# Minibinder variants against prefoldin subunit 5

The target was prefoldin subunit 5 from Dimargaritaceae.

Target sequence: MADISAQIAKYEAFVTDQLQPDLATVLADRDAVYERIAEYLKLRNNIEILDRQQLTSLKTQVDLGSNFYVQAHVPDTTYVYVNVGQGFHLQMTHAEALEYIARKDTQLQGQADKLSQKANHIKAQIRTVYLALAEIMQLGAGKP

Starting binder: SEAQAEFERKMGHLTRIRDRKTARLARLKKAHAENPDSPRYADLAEQIELTTIAITIAINFMKAVIAAH

A model of the two together, with the target as the first chain:
């Protein structure tokens, strides 16, 4: 006569202490990827506004930190500067920047998809644990 | 009696599991309702489903322990 309540406690501890924290980590990592995607989307939208409205100059606010902003005037919008990593910014035309953003979006969407697959596997493990527990109860209860 | 003590240990264990999962379910439902545009929306819905299954399992085990006592 196995102690079924102790067996349930072991499976619940595995879910609570390992699978759920692992899932939380994967989802947090995916959130960070989605935040990067959103940053590129903002840049793309701003470039498309400049192109669509044929804006060759603009005024904007520059965040200096600590909720402190100054007005800036951009006298020429022919080029943009894109952060490409490691603190480097590259000067690009609007067409070059839009292509770079498209390639980066594809890369980041791929990373998010892999994290979603990993999250789905962890959720499937949790479901498998609960199906196994339900089957154990059915076998103990259901056979004459 | 030993039978009564074992019954109480089993019921206490299952009650704690049910209560922890019920508290988690409430938190998940709140987060899900408050964040309809979150990339986590479907993930929260699935976690709600899994937590509901866990509560159902705990309650069914409690019923079996009562019936066997």
């Amino acid at each position: 006569m196995a102690d079924i309540s102790a067996q349930i406690a072991k499976y619940e501890a595995f879910v609570t202490d390992q699978l759920q924290p692992d899932l939380a980590t994967v989802l947090a990592d995916r959130d960070a990827v989605y935040e990067r995607i959103a940053e590129y989307l903002k840049l793309r939208n701003n470039i498309e506004i400049l192109d669509r409205q044929q804006l060759t100059s603009l005024k904007t606010q520059v965040d200096l930190g600590s909720n402190f902003y100054v007005q800036a005037h951009v006298p020429d919008t022919t080029y943009v500067y894109v952060n490409v990593g490691q603190g480097f910014h590259l000067q690009m035309t609007h067409a070059e920047a839009l292509e770079y953003i498209a390639r980066k979006d594809t890369q980041l969407q791929g990373q998010a998809d892999k994290l979603s697959q990993k999250a789905n596997h962890i959720k499937a493990q949790i479901r498998t644990v609960y199906l196994a527990l339900a089957e154990i109860m059915q076998l103990g209860a259901g056979k004459p | 009696s030993e039978a009564q003590a074992e019954f109480e240990r089993k019921m206490g264990h299952l009650t704690r599991i049910r209560d922890r999962k019920t508290a988690r379910l409430a938190r998940l439902k709140k987060a899900h309702a408050e964040n309809p545009d979150s990339p986590r929306y479907a993930d929260l819905a699935e976690q709600i489903e899994l937590t509901t299954i866990a509560i159902t399992i705990a309650i069914n085990f409690m019923k079996a322990v009562i019936a066997a006592h």

All structures and binding outcomes described here were computed, not measured.

## 1. K21F

K21, in the binder's first helix, formed a salt bridge with target E12 and hydrogen bonds to target T16 and Y130. With phenylalanine there, the variant was predicted to bind far more weakly than the starting design, which remained the baseline. No reliable binding pose emerged, probably because an aromatic ring could not replace the amine's polar bonds.

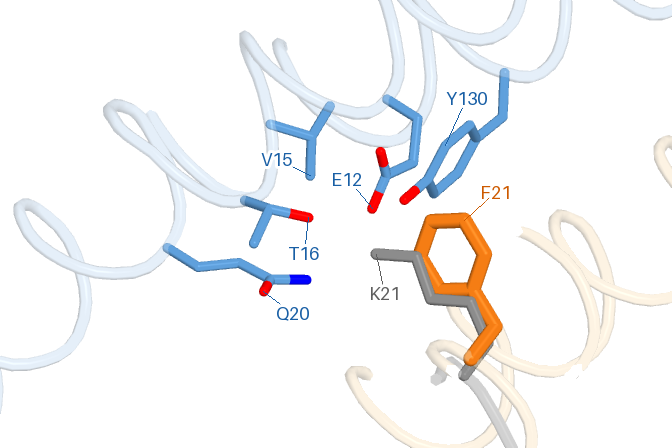
Binder K21F, with the old side chain in gray, the new one in orange and target residues including E12, T16 and Y130 in blue. The close-ups each come from a single predicted structure, whose polar contacts are dashed; the discussion ignores those that don't recur across predictions.

## 2. F61I

F61, in the binder's second helix, rested against target I4, I8 and M137. The isoleucine variant greatly underperformed the baseline in silico and could not be placed with confidence. Although still hydrophobic, the shorter, branched side chain may have failed to span this nonpolar patch.

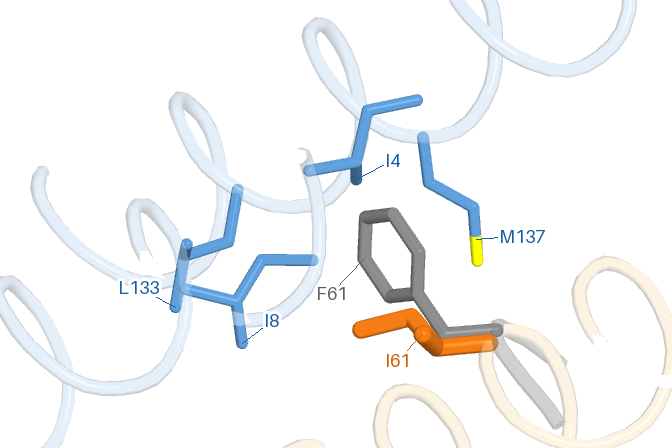
Binder F61I beside target I4, I8, L133 and M137.

## 3. K21L and I57R

Leucine replaced binder K21, the partner of target E12, T16 and Y130, while arginine replaced binder I57, which lay against target Y130. The pair was computed to be highly unfavorable, and the binder's placement became uncertain. Lost polar bonds, a charge at a hydrophobic contact, or both could have been responsible.

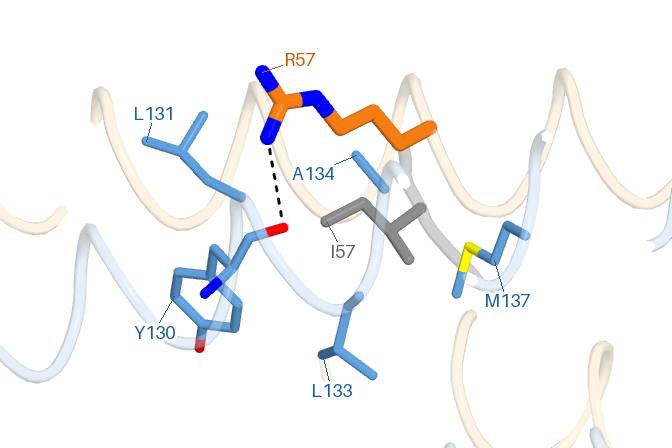
Binder I57R near target Y130, L133, A134 and M137.

## 4. K21R and F61K

This variant changed binder K21, bonded to target E12, T16 and Y130, and binder F61, which touched target I4, I8 and M137. It was expected to be a much weaker binder, and no dependable pose was found. Since K21R preserved the charge, lysine in the nonpolar patch seemed the likelier cause, though neither mutation was tested alone.

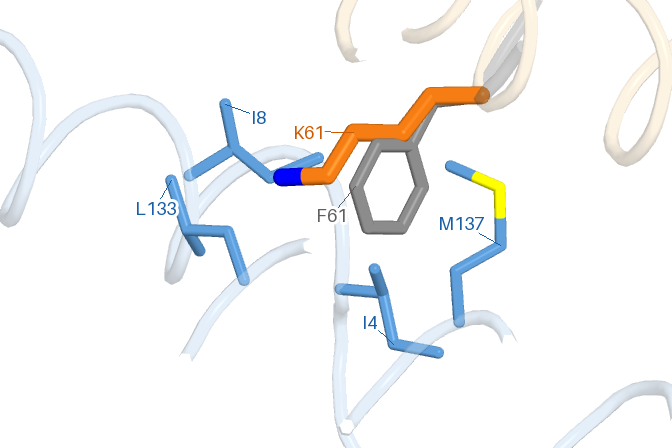
Binder F61K, overlaid on the baseline pose, with target I4, I8, L133 and M137.

## 5. K10G

K10, in the binder's first helix, leaned on target S5. The glycine variant was predicted to bind more weakly. G10 only grazed S5, and binder L14 lost target I8, while binder E6 and A68 picked up target A2 and M1, respectively. Glycine removed the side chain and may also have loosened the helix.

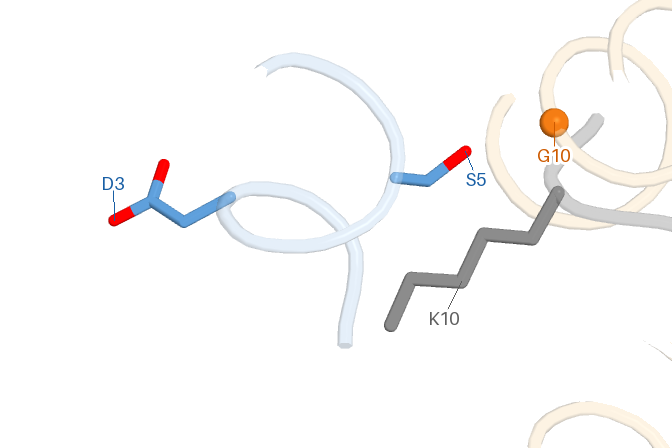
Binder K10G next to target D3 and S5.

## 6. K10Y and I57Y

Tyrosines replaced binder K10, which touched target S5, and binder I57, which touched target Y130. In silico, the variant underperformed by a wide margin. It gave no trustworthy pose, so crowding by either ring was only a possible explanation.

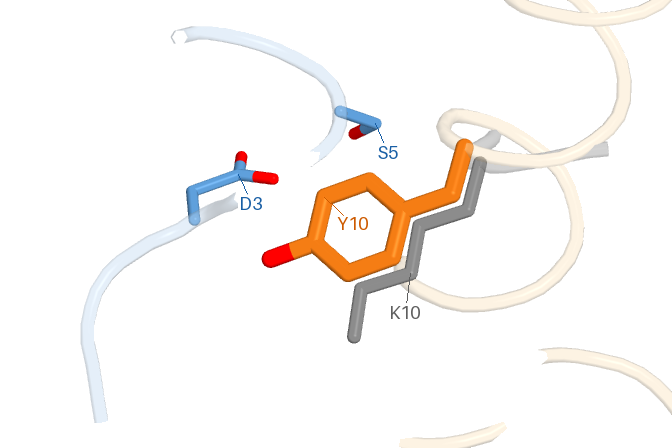
Binder K10Y, overlaid on the baseline pose, with target D3 and S5.

## 7. L14F and I17R

L14 and I17, a turn apart on the binder's first helix, contacted target I8 and E12, respectively. Changing them to phenylalanine and arginine was computed to be strongly unfavorable. The complex could not be modelled confidently, even though arginine might have paired with E12. Added bulk at either site may have kept the helix from seating.

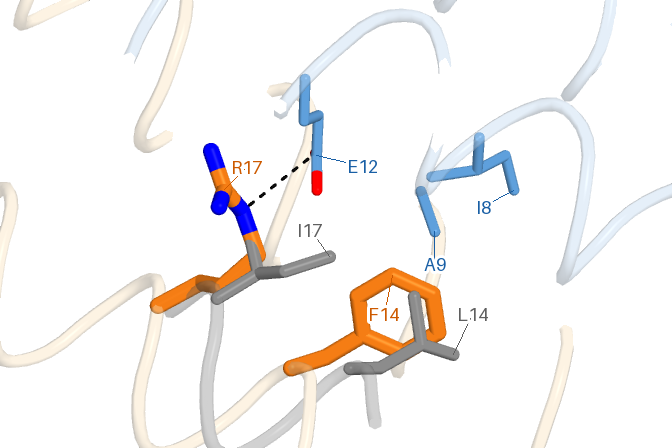
Binder L14F and I17R facing target I8, A9 and E12.

## 8. L14V

Binder L14, in contact with target I8, was shortened to valine. This variant outperformed the starting design in silico and became the baseline.

V14 made no consistent target contact itself. Elsewhere, binder K10 gained a hydrogen bond to the backbone of target G140, binder I57 reached target M137, and binder F61 traded target I4 for A141. Binder K10 and N60 lost target S5 and M137, respectively. The benefit was probably indirect, with the smaller residue letting the binder settle toward the target's C-terminal end.

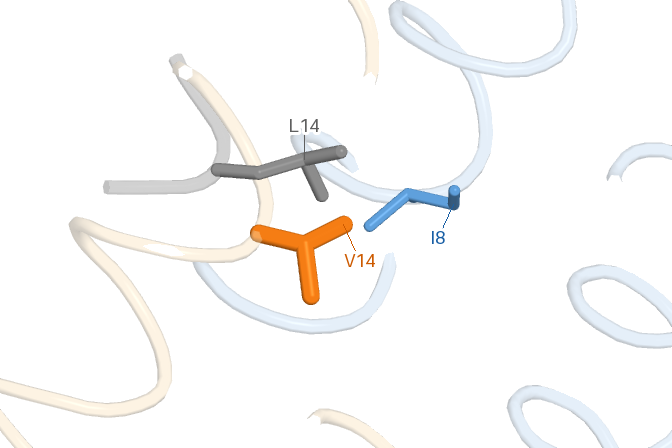
Binder L14V with target I8.

## 9. P39K

P39, in the loop between the binder's helices, sat against target Y34 and hydrogen-bonded through its backbone to target R30. With lysine there, predicted binding was far weaker than for the L14V baseline, and the pose was uncertain. Proline's rigidity may have held the loop in shape for both contacts.

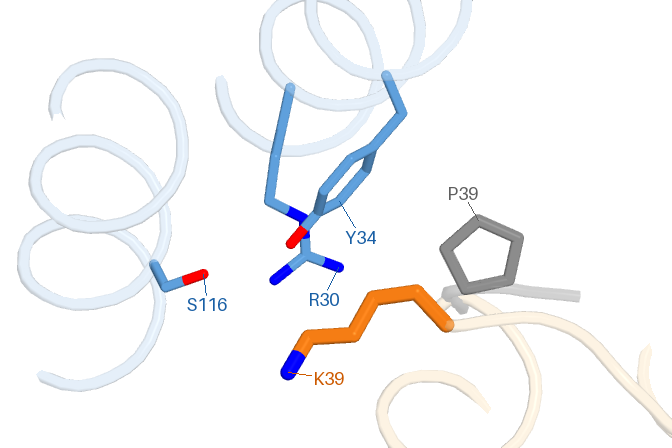
Binder P39K near target R30, Y34 and S116.

## 10. F61M

In the baseline, binder F61 touched target I8, M137 and A141. The methionine variant was expected to be a weaker binder. The pose shifted, and M61 met target Q7, I8 and I136. Binder K10, L50 and I57 lost their respective contacts with target G140, K123 and M137. Together with F61I, this suggested that the patch favored a broad, rigid ring over hydrophobicity alone.

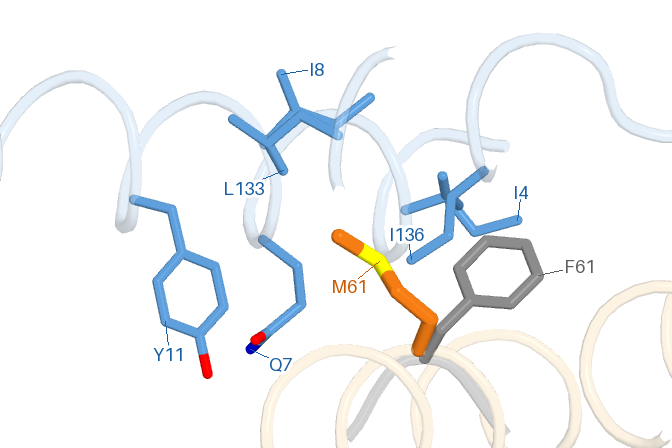
Binder F61M, with the baseline overlaid on the new pose, near target Q7, I8 and I136.

## 11. R24N

R24, on the binder's first helix, lay against target Q20. Asparagine was computed to be about neutral and was not carried forward. N24 had no lasting contact with the target, suggesting that the Q20 contact contributed little.

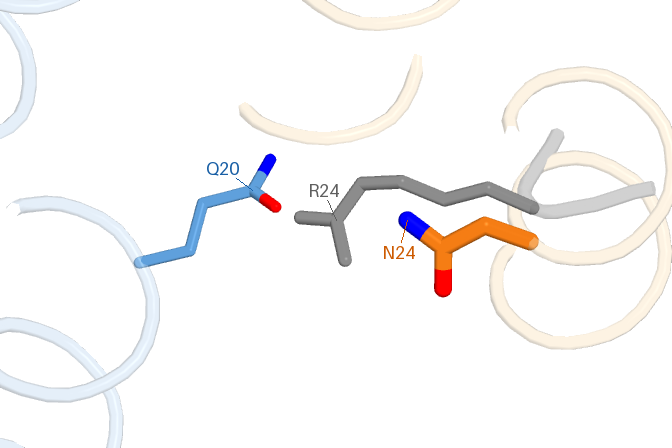
Binder R24N with target Q20.

## 12. E49K

This mutation reversed the charge of binder E49, which formed a salt bridge from the second helix to target R127. Predicted binding was essentially unchanged, and the baseline was kept. K49 found no steady partner, and the binder adopted a different pose, so the tie was poor evidence that the bridge was dispensable in the original arrangement.

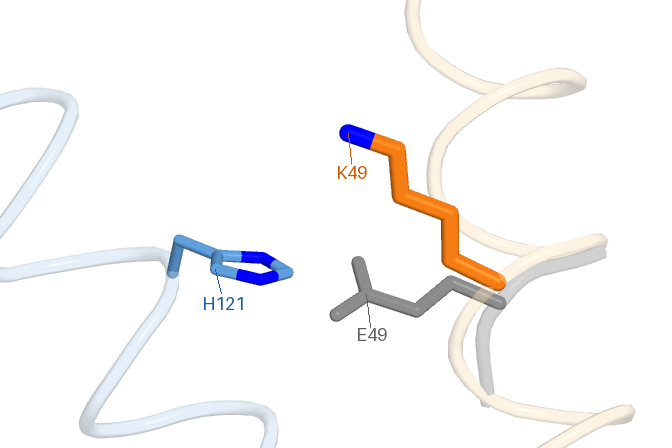
Binder E49K, with the baseline overlaid on the new pose, near target H121.

## 13. K10R

Binder K10 now donated hydrogen bonds to the backbone of target G140, A141 and K143. The arginine variant underperformed in silico. R10 lay against target S5 instead, binder F61 returned to target I4, and binder F61 and V65 both lost target A141. Lysine's compact amine probably fitted the backbone carbonyls at the end of the target helix better than a flat guanidinium group did.

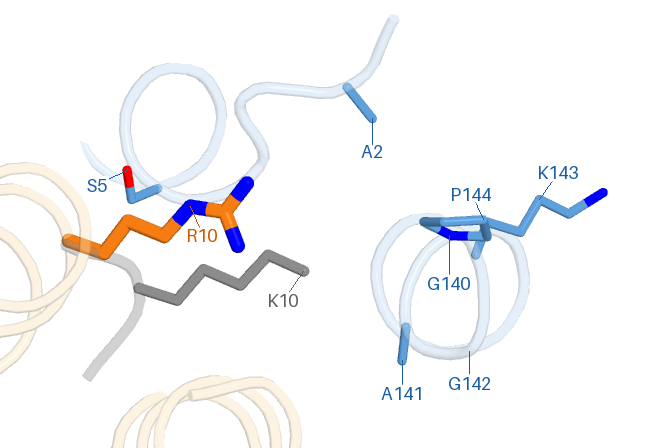
Binder K10R with target A2, S5 and G140 through P144.

## 14. R40K

R40, at the start of the binder's second helix, rested on target L27 and formed a salt bridge with target D31. The lysine variant was predicted to bind much more weakly and yielded no convincing pose. Positive charge alone appeared insufficient, perhaps because arginine's reach and broad head group served both contacts at once.

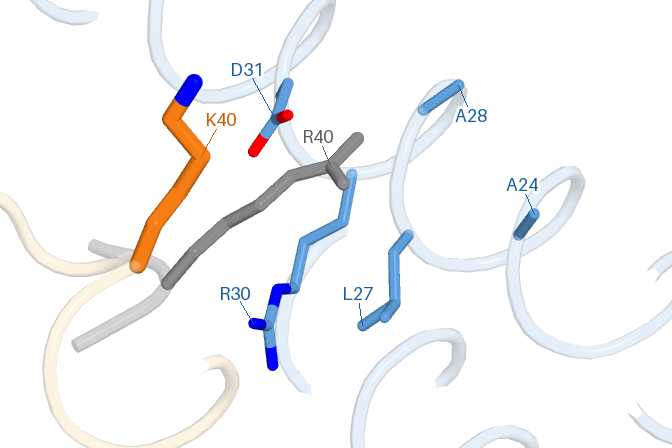
Binder R40K near target L27, A28, R30 and D31.

## 15. I17F

Binder I17, which touched target E12, became phenylalanine. The variant roughly matched the baseline in silico and was not retained. F17 kept E12 and added target L133, while binder R24 lost target Q20. The ring seemed to fit without offering a net gain.

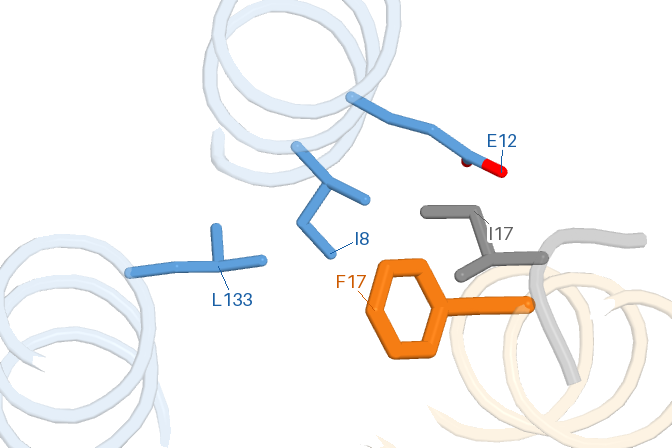
Binder I17F among target I8, E12 and L133.

## 16. E46D and A54M

On the binder's second helix, E46 packed against target K123 and formed a salt bridge with it, while A54 touched target Y130. The variant with aspartate and methionine was predicted to bind more tightly and became the baseline, retaining L14V.

D46 preserved both interactions with K123, and M54 reached target L133 as well as Y130. Methionine plausibly filled spare hydrophobic space, but neither mutation was tested separately, so either or both could have helped.

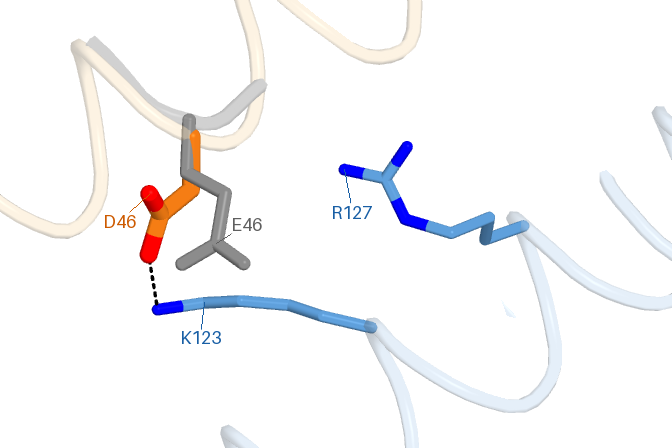
Binder E46D beside target K123 and R127.

## 17. R40Y and M54W

Aromatic residues replaced binder R40, the partner of target L27 and D31, and binder M54, which covered target Y130 and L133. Against the new baseline, the combination was computed to be very unfavorable.

Y40 touched L27 and D31 without a salt bridge, and W54 added target M137 to the methionine's contacts. Binder V14 and I53 gained target M137 and Y130, respectively. However, binder K21 lost its hydrogen bonds to target T16 and Y130, as did binder P39 to target R30. The extra packing apparently could not offset the polar losses, though each mutation's share was unresolved.

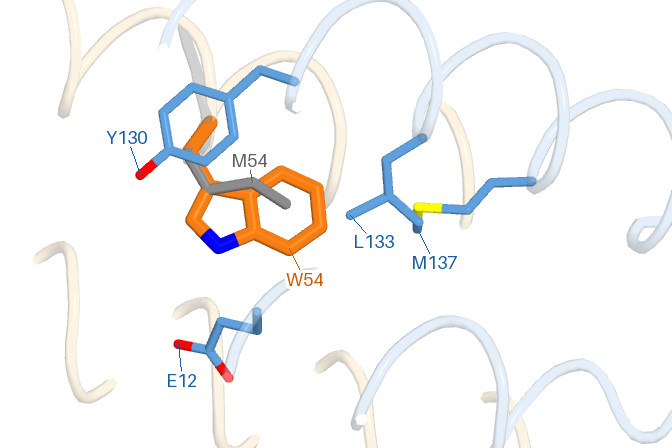
Binder M54W with target E12, Y130, L133 and M137.

## 18. D46A and L50S

Binder D46 paired with target K123, and binder L50 nestled among target K123, I126 and R127. With alanine and serine in their places, the variant was expected to be a far weaker binder. It took a different pose, in which A46 had no stable contact and S50 only brushed target F14, Q18, L19 and Q125. Removing a salt bridge and a hydrophobic contact together probably unseated the second helix.

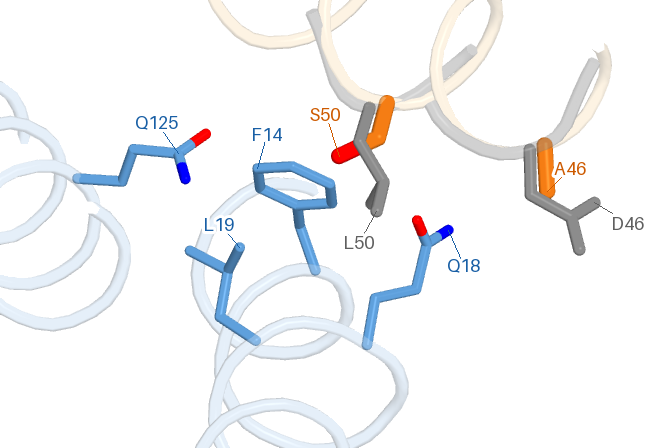
Binder D46A and L50S, with the baseline overlaid on the new pose, near target F14, Q18, L19 and Q125.

## Final design

The best design came from variant 16 and carried L14V, E46D and A54M. It was predicted to bind far more tightly than the starting design, with a confidently modelled interface.

Final sequence: SEAQAEFERKMGHVTRIRDRKTARLARLKKAHAENPDSPRYADLADQIELTTIMITIAINFMKAVIAAH

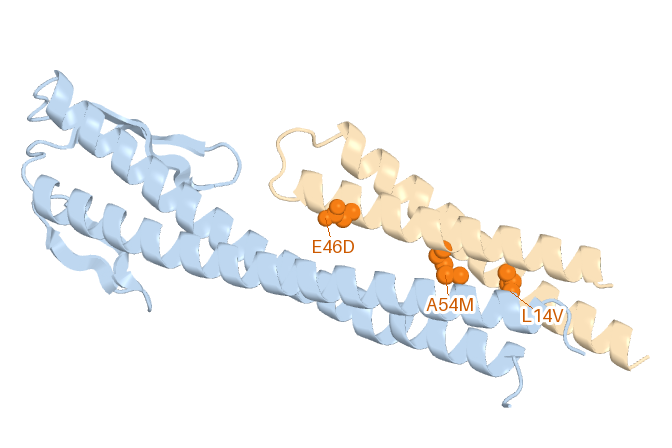
The final complex, with the target in pale blue, the binder in pale orange and side chains that differ from the start as orange spheres.

## What the predictions favored

The predictions favored a hydrophobic stripe along the binder's second helix: L50 against target I126 and the K123 and R127 side chains, M54 and I57 around target Y130, and F61 against target I8, M137 and A141. Phenylalanine outperformed both isoleucine and methionine at binder position 61 in silico, whereas the evidence for the other three positions came from paired mutations.

Around this stripe, the preferred binder had lysine at 10 for the target's C-terminal backbone, lysine at 21 for target E12, T16 and Y130, arginine at 40 for target D31, and an acidic residue at 46 for target K123. Binder D43, never varied, formed salt bridges with target R30 and K123. Proline suited binder position 39, and the smaller valine suited position 14. Binder I17F and R24N were tolerated.

The predictions argued against exchanging lysine and arginine at binder positions 10 and 40, placing glycine at 10, or replacing K21 with a nonpolar residue. Combinations that put charge into the stripe, added large rings at 54 or 57, or stripped back 46 and 50 were also computed to be strongly unfavorable.